Redesigning a nanobody against a bacterial CBS domain-containing protein

The target, a bacterial CBS domain-containing protein: MDVQEIMTPNPYCLNITDTIQHAAQEMKQHNIGVLPVCAGDTLAGIITDRDIVLGCVASGSLPGQCLVKEYMTANPFNVSPQTNIEEALQVMSREQIRRLCVIQNGHVVGMLSLGDLVQHLPNDSRISQALAQISEPVRGQLPVGVA

The starting nanobody, numbered sequentially along its chain: QVQLQESGGGLVQAGGSLTLSCAVSGLTSRINALGWFRQAPGKEREFVAAILWNVPVTYYTDSVKGRFTISRDNAKNTVFLQMNSLKPEDTAVYYCAAASPNYIKYYRGESDYGYWGQGTQVTVSS

A model of the two together, with the target as the first chain:
């Protein structure tokens, strides 16, 4: 089973110069918590409702004055539409992420979430193991004060 | 491994221009962004500019906007910092840095940058 069979196809894409307010409005209108962010036609990042809350809102900044490029996760991990869903789960587990952009020919063609995988792999011990890995504290950052 | 080598530093008069270069070698597939930082004597190292590796998205600290331009030469794995209208306050050791972590949230923070060059001195005389 390939990613293209279970992904959310043709997502709305933000531009890097869109405001956080615009991003939040699009999330509301499309009833989604995550959007890809593009520079022209090229994927630049991914932004979530959590990023908006923890970045812009928590800092006391006004959403109409904040740009998406300042709060997005740049260079997000991605897969092809033909990627096997078990491989996609391994990517999410290894990289401790819950969402993947689906890219074909340089363009965003879909979004894949851990929830999409869970719906197609119920009662699989690999899902339980991946969720445990994803839920651990982020291990890619060095402790403060390490040279 | 990623290796970074700065060049192009020197002494320049206030109002003058200088171009810094950062040559990138090694496992460049692991680089998500390249940044310039600077450290004046007795001060903490501060963010100057950054460019995402695969897309032309740039970031600048407020004090250099409109004067500095970061760019990338796709053919040579080289990143440039064009510095115009230089001021004595720009005097510092300039460091090239590369970010390779899975999550790049704060291109302005040095903690996201895992690879560093040795630095090149820029001195702006009044």
């Amino acid at each position: 089973m390939d990613v293209q069979e279970i992904m959310t196809p043709n997502p709305y894409c933000l531009n890097i110069t869109d405001t956080i307010q615009h991003a939040a409005q699009e999330m509301k209108q499309h009833n989604i918590g995550v959007l890809p962010v593009c520079a022209g036609d090229t994927l630049a990042g991914i932004i979530t409702d959590r990023d908006i809350v923890l970045g812009c809102v928590a800092s006391g900044s006004l959403p109409g004055q904040c740009l998406v490029k300042e709060y997005m996760t740049a260079n997000p991990f991605n897969v092809s539409p033909q990627t096997n869903i078990e491989e996609a789960l391994q990517v999410m587990s290894r990289e401790q992420i819950r969402r993947l952009c689906v890219i074909q020919n340089g363009h965003v063609v879909g979004m894949l979430s851990l929830g999409d995988l869970v719906q197609h792999l119920p009662n699989d011990s690999r899902i339980s193991q991946a969720l445990a890995q994803i839920s651990e504290p982020v291990r890619g950052q060095l402790p403060v004060g390490v040279a | 491994q990623v290796q970074l080598q700065e060049s192009g530093g020197g002494l320049v008069q206030a109002g003058g221009s200088l171009t810094l270069s950062c040559a990138v070698s090694g496992l460049t597939s692991r680089i998500n962004a390249l940044g310039w930082f600077r450290q004046a004597p007795g001060k903490e190292r501060e963010f100057v500019a950054a460019i995402l590796w695969n897309v032309p998205v740039t970031y600048y600290t407020d004090s250099v906007k409109g004067r500095f331009t970061i760019s990338r030469d796709n053919a040579k794995n080289t990143v440039f910092l064009q510095m115009n209208s230089l001021k004595p306050e720009d005097t510092a050791v300039y460091y090239c840095a590369a970010a390779s972590p899975n999550y790049i949230k704060y291109y302005r923070g040095e903690s996201d940058y895992g690879y560093w060059g040795q630095g090149t001195q820029v001195t702006v005389s009044s």

Every structure and outcome here comes from prediction, and no binding was measured.

The first candidate combined N32K in CDR1 with Y59V in CDR2, and it ranked lower than the starting design, which remained the baseline. The binder's N32 had rested against target N75 and hydrogen-bonded to it through the backbone. Its Y59 had lain against target K69 and E70, bonding to the K69 backbone. The candidate had no reliable pose. Valine lacks tyrosine's reach and hydroxyl, but either change could have been responsible.

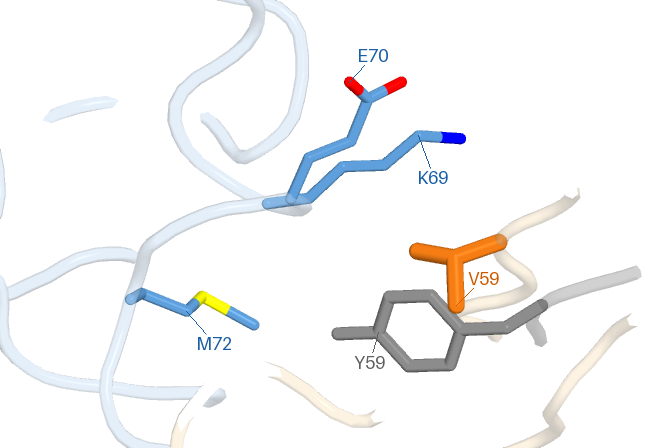
Y59V near target K69, E70 and M72, with the old side chain in gray, the new one in orange and target residues in blue. Here and below, any dashes link polar atoms that lie close in one sampled model; some don't hold up in repeat predictions, and the text doesn't count them.

V57I, alone in CDR2, was predicted to be harmful. The valine had made a hydrophobic contact with target I16, and with isoleucine the nanobody could not be placed confidently. Isoleucine is only one carbon larger, so the fit may have been tight, though the contacts did not establish that.

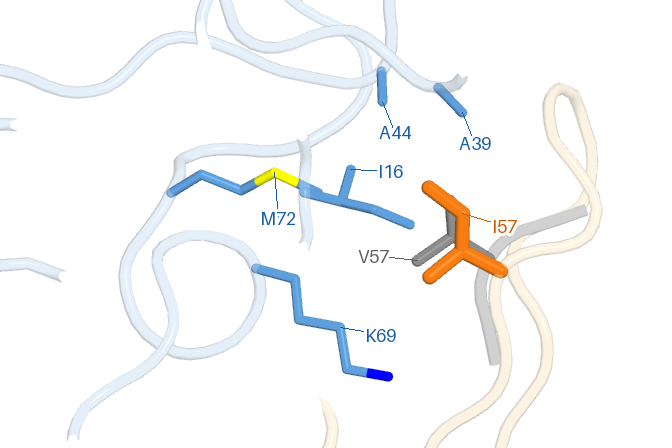
V57I beside target I16, A39, A44, K69 and M72.

A candidate with V55T and Y59Q in CDR2 and Y103Q and R108T in CDR3 ranked lower. In the baseline, binder V55 sat against target T42 and A44, Y103 touched target I97 and bonded to the backbone of E95, and R108 formed a salt bridge with target E70. Swapping these and Y59 for neutral polar residues removed both hydrophobic surface and a positive charge. No dependable pose emerged to separate the effects.

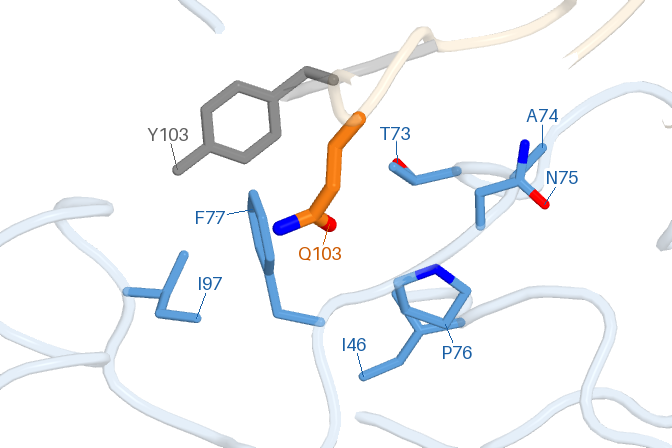
Y103Q among target I46, T73 through F77, and I97.

V55A, together with N102K, I104L and K105F in CDR3, also ranked below the baseline. Binder N102 had contacted target F77 and E95, and I104 had paired its backbone with that of target A74. Binder K105 had formed a salt bridge with target D51, bonded to the Y71 backbone and leaned on T73. Phenylalanine cannot replace lysine's charged amine, which is one plausible cost, but the pose was too uncertain to single out a change.

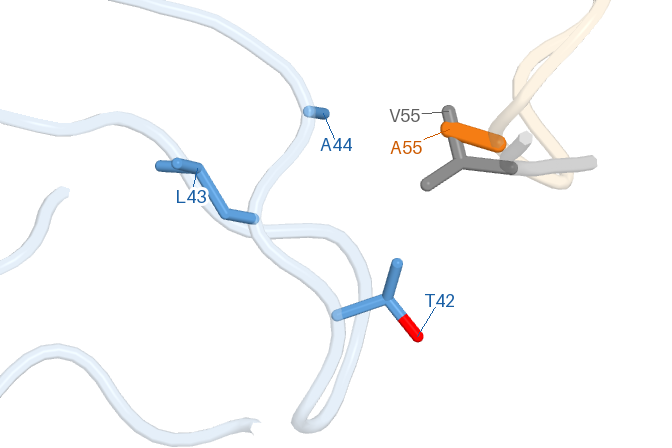
V55A next to target T42, L43 and A44.

Pairing V57F with Y59D was predicted to be harmful, and the binding arrangement became uncertain. Phenylalanine added a bulky ring where valine had met target I16. Aspartate replaced the tyrosine lying on target K69 and E70 with a short acid that E70 might repel. Crowding or charge could each have contributed.

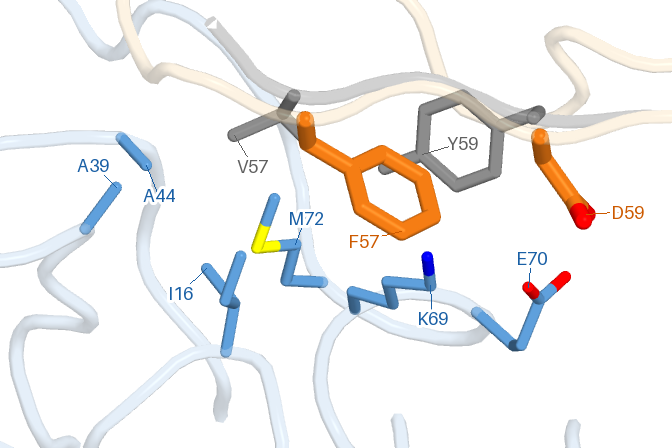
V57F and Y59D laid onto the earlier design's pose, near target I16, A44, K69 and E70.

With I104Y as its only change, the next candidate ranked lower and had no trustworthy pose. The binder's I104 had bonded to target A74 through its backbone, which tyrosine could in principle do too. The larger side chain may have made it harder for the loop to hold that backbone in position.

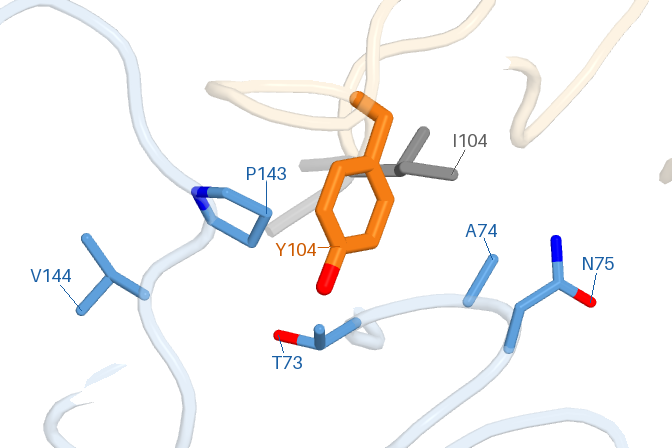
I104Y near target T73, A74, N75, P143 and V144.

The set N32L, Y59L, Y103D and R108K fell below the baseline in the ranking, again without a convincing pose. The binder gave up the tyrosine hydroxyls that had reached the backbone of target K69 and E95, and gained an acid where it had touched hydrophobic I97. Lysine kept the positive charge that had faced target E70, while leucine altered the surface that had met N75. The cost could not be assigned to any one change.

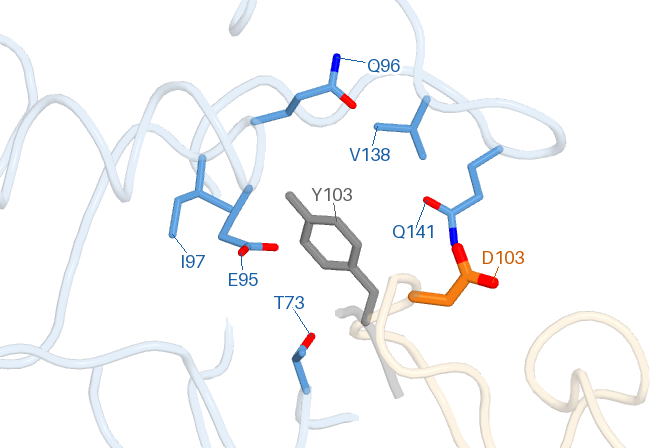
Y103D near target T73, E95, Q96, I97, V138 and Q141.

N32G with Y103M ranked higher, and this candidate became the baseline. Binder G32 kept the backbone bond to target N75 without needing a side chain. Where tyrosine had reached toward target E95 and I97, M103 nestled against T73, P76 and F77 and made backbone-to-backbone hydrogen bonds with A74 and N75. Binder N102 also gained a bond to the target's N75 backbone. Flexible, nonpolar methionine may have let CDR3 settle closer along this target loop, although its contribution was not separated from that of N32G.

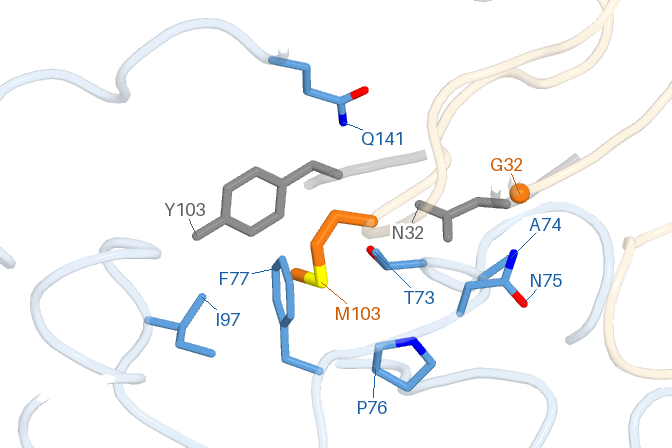
Y103M and N32G around target T73 through F77, I97 and Q141.

Combining V55Y, T58D, M103R and G114R was predicted to be very harmful. The changes put a large ring where binder V55 had met target T42 and A44, and an acid at T58, whose backbone had bonded to target K69. Charged arginine replaced the methionine on target P76 and F77, a likely mismatch for that nonpolar surface. Binder G114, in CDR3, had made no lasting contact. With no credible pose, these effects could not be disentangled.

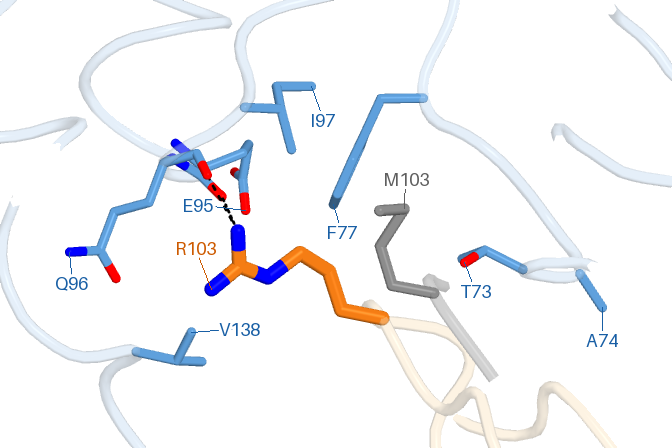
M103R near target T73, A74, F77, E95 and I97.

S100R in CDR3 was predicted to be helpful and was carried forward. Neither serine nor arginine held a steady contact with the target, though binder V57 now also touched target K69. An indirect effect on the loop was possible, but the contacts offered no clear explanation.

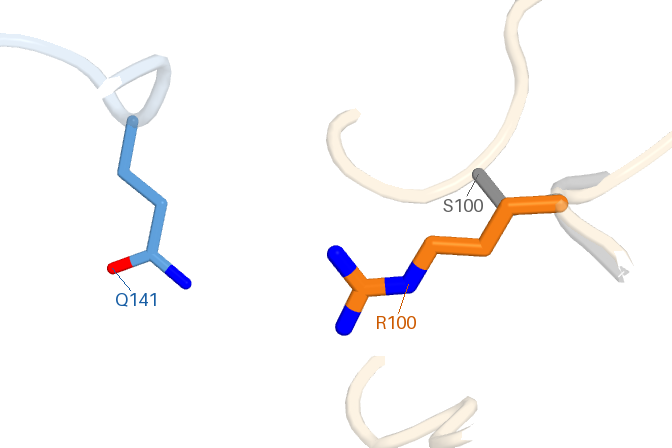
S100R with target Q141 nearby.

Next came R30S and A33L in CDR1 with G109L and D112E in CDR3, which together ranked higher and formed the new baseline. None of these positions engaged the target consistently, before or after. Elsewhere, binder Y107 gained a hydrogen bond to target E70, and K105 lost its contact with target T73. The changes may have adjusted how the loops were supported, but none could be credited individually.

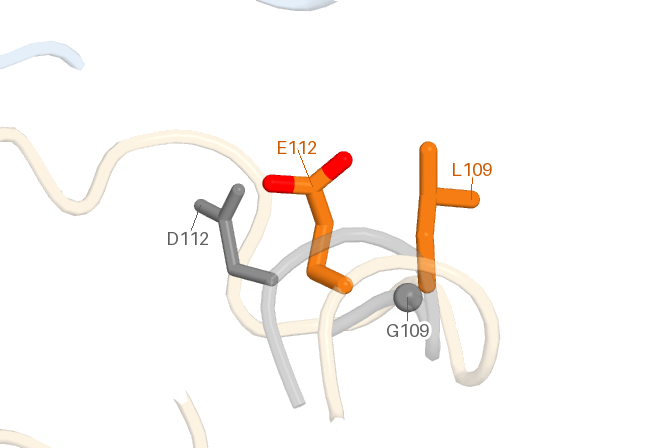
D112E and G109L, with no target residue close enough to be drawn.

M103T ranked far lower. In the baseline, methionine lay against target T73, P76, F77 and I97 while its backbone paired with A74 and N75. Threonine kept no stable contact. The losses spread along CDR3, as binder P101 and N102 lost their bonds to target N75 and K105 lost its bond to Y71. This suggested that the long methionine side chain anchored the surrounding loop in a way that short, branched threonine could not.

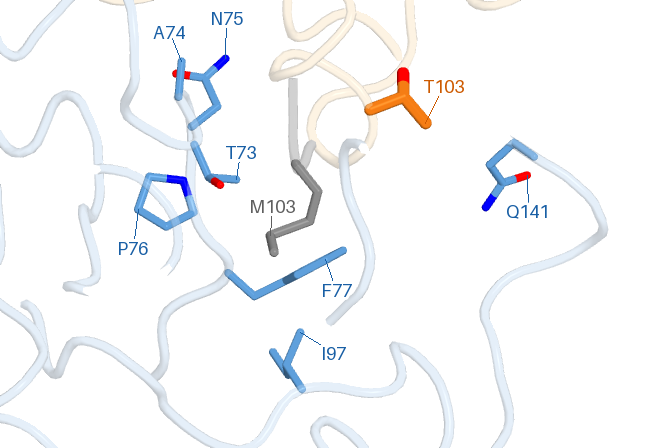
M103T among target T73 through F77, I97 and Q141.

The candidate carrying V55I and the CDR3 changes R100G, P101I and Y106S ranked well below the baseline. Binder I55 still touched target T42 but no longer A44, and G100 lost arginine's glancing contact with target Q141. I101 kept the backbone bond to target N75, and position 106 had no steady contact either way. Binder N102 lost its bond to N75, although I104 and K105 gained packing on target A74 and T73. Removing a rigid proline and adding a glycine may have loosened CDR3, but neither was tested alone.

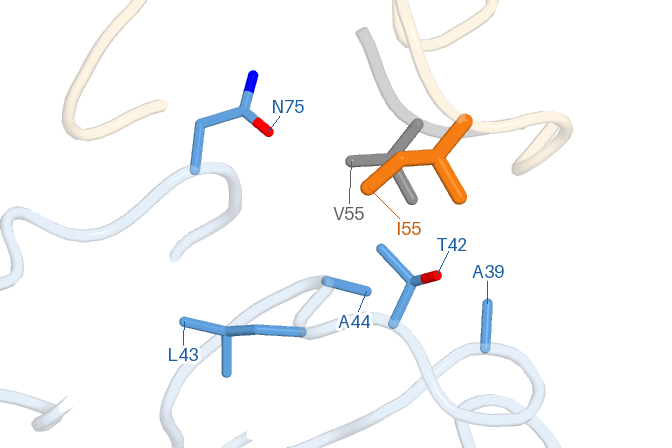
V55I near target A39, T42, L43, A44 and N75.

Y59W, R100A, I104K and R108P were jointly predicted to be strongly harmful. The pose shifted, and binder W59 kept a bond to the target's K69 backbone but packed against M72 in place of K69 and E70. Binder K104 only grazed target T73, losing the backbone pairing with A74, while P108 gave up the E70 salt bridge and A100 made no steady contact. Binder P101 lost its bond to target N75, N102 switched to bonding N75 through its own backbone, and M103 left T73. Binder L52 gained a contact with target A44, but the rearranged interface apparently did not make up for the losses.

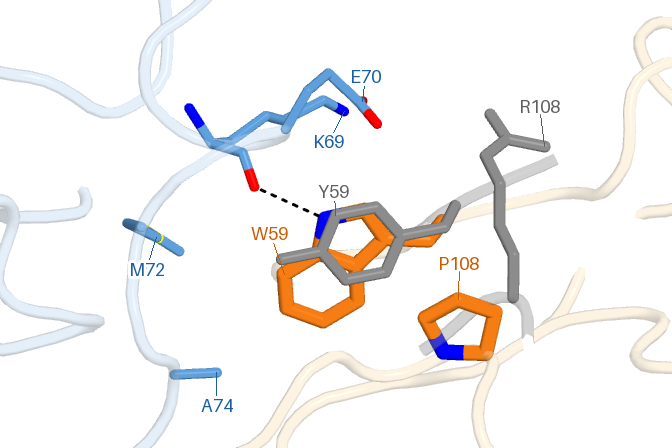
Y59W and R108P near target K69, E70, M72 and A74.

V57I returned alongside K105R, and the pair ranked much lower. This time binder I57 could be seen against target I16, but neighboring V55 lost its contact with target A44. Binder R105 kept the salt bridge to target D51 and now touched and hydrogen-bonded to T73, no longer bonding to the Y71 backbone. Preserving hydrophobicity and charge was therefore not enough. Since V57I had already been unfavorable alone on the starting design, the drop could not be pinned on arginine.

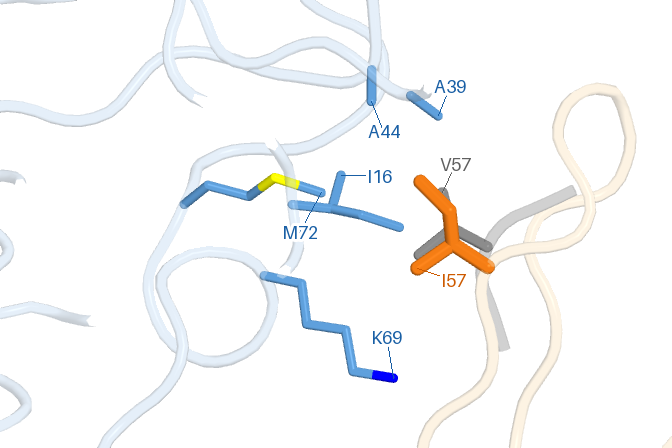
V57I among target I16, A39, A44, K69 and M72.

On its own, N102G was predicted to do considerable harm. The asparagine had bonded to the backbone of target N75 and rested on F77, whereas glycine merely brushed A74 and N75. Binder P101 and M103 also lost their backbone bonds to that stretch of the target. The asparagine probably helped align its neighbors, and glycine both removed that side chain and made the loop more flexible.

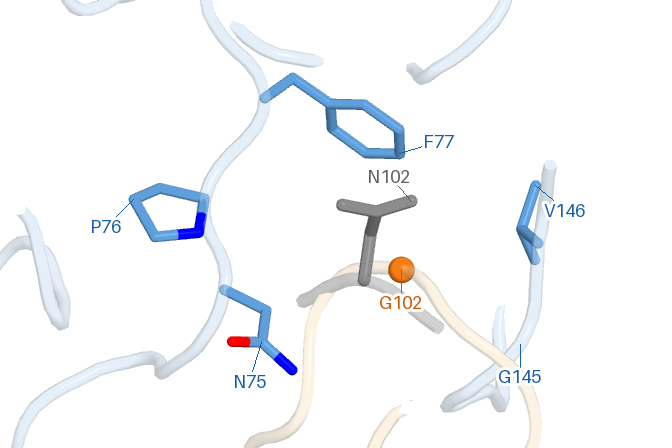
N102G near target N75, P76, F77, G145 and V146.

Y107P in CDR3 ranked higher and was kept. Tyrosine had hydrogen-bonded to target E70, while proline had no persistent contact, so the contacts did not explain the gain. Proline restricts the backbone and may have steadied the loop between binder K105 and R108, which both retained their salt bridges.

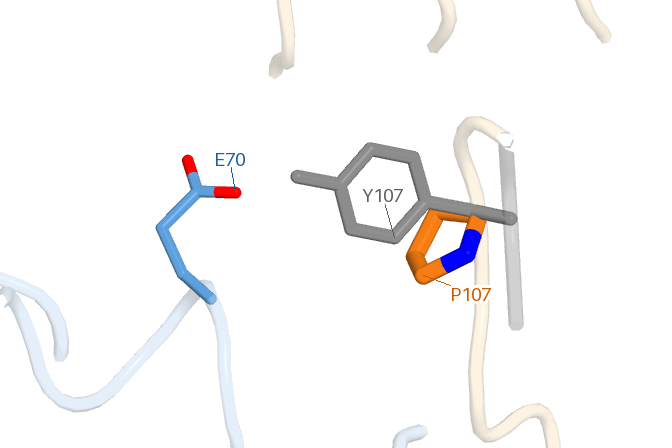
Y107P beside target E70.

That candidate was the best overall, ranking far higher than the starting nanobody with a confidently predicted interface. It carried R30S, N32G, A33L, S100R, Y103M, Y107P, G109L and D112E.

The final sequence: QVQLQESGGGLVQAGGSLTLSCAVSGLTSSIGLLGWFRQAPGKEREFVAAILWNVPVTYYTDSVKGRFTISRDNAKNTVFLQMNSLKPEDTAVYYCAAARPNMIKYPRLESEYGYWGQGTQVTVSS

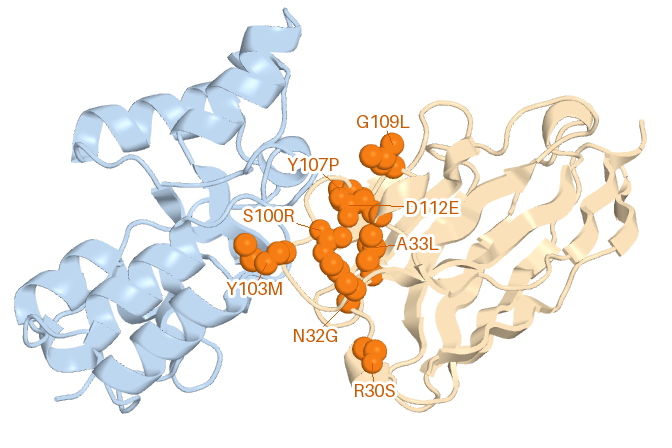
The whole final complex, with the target in pale blue, the binder in pale orange and side chains that differ from the start as orange spheres.

For this target, the predictions favored a CDR3 held closely along the loop from T73 to F77. Binder P101, M103 and I104 supplied backbone hydrogen bonds to target A74 and N75, joined by G32 from CDR1. The clearest side-chain preferences were for long, nonpolar methionine at 103, against target T73, P76 and F77, and for asparagine at 102, bonding to the N75 backbone. Shortening these to threonine and glycine, respectively, or enlarging I104 to tyrosine was predicted to be harmful.

Around that core, the higher-ranking designs kept positive charges, with binder K105 facing target D51 and R108 facing E70. In CDR2 they kept L52 on target A74, compact valines at 55 and 57 against target T42, A44 and I16, and T58 and Y59 at the target's K69–E70 helical segment. The predictions argued against extra bulk at 57, while most other preferences here rested on grouped changes and were less certain. Beyond preserving these contacts, they favored changes at positions with little direct contact, such as arginine at 100 and proline at 107, possibly because these helped shape the binding loop.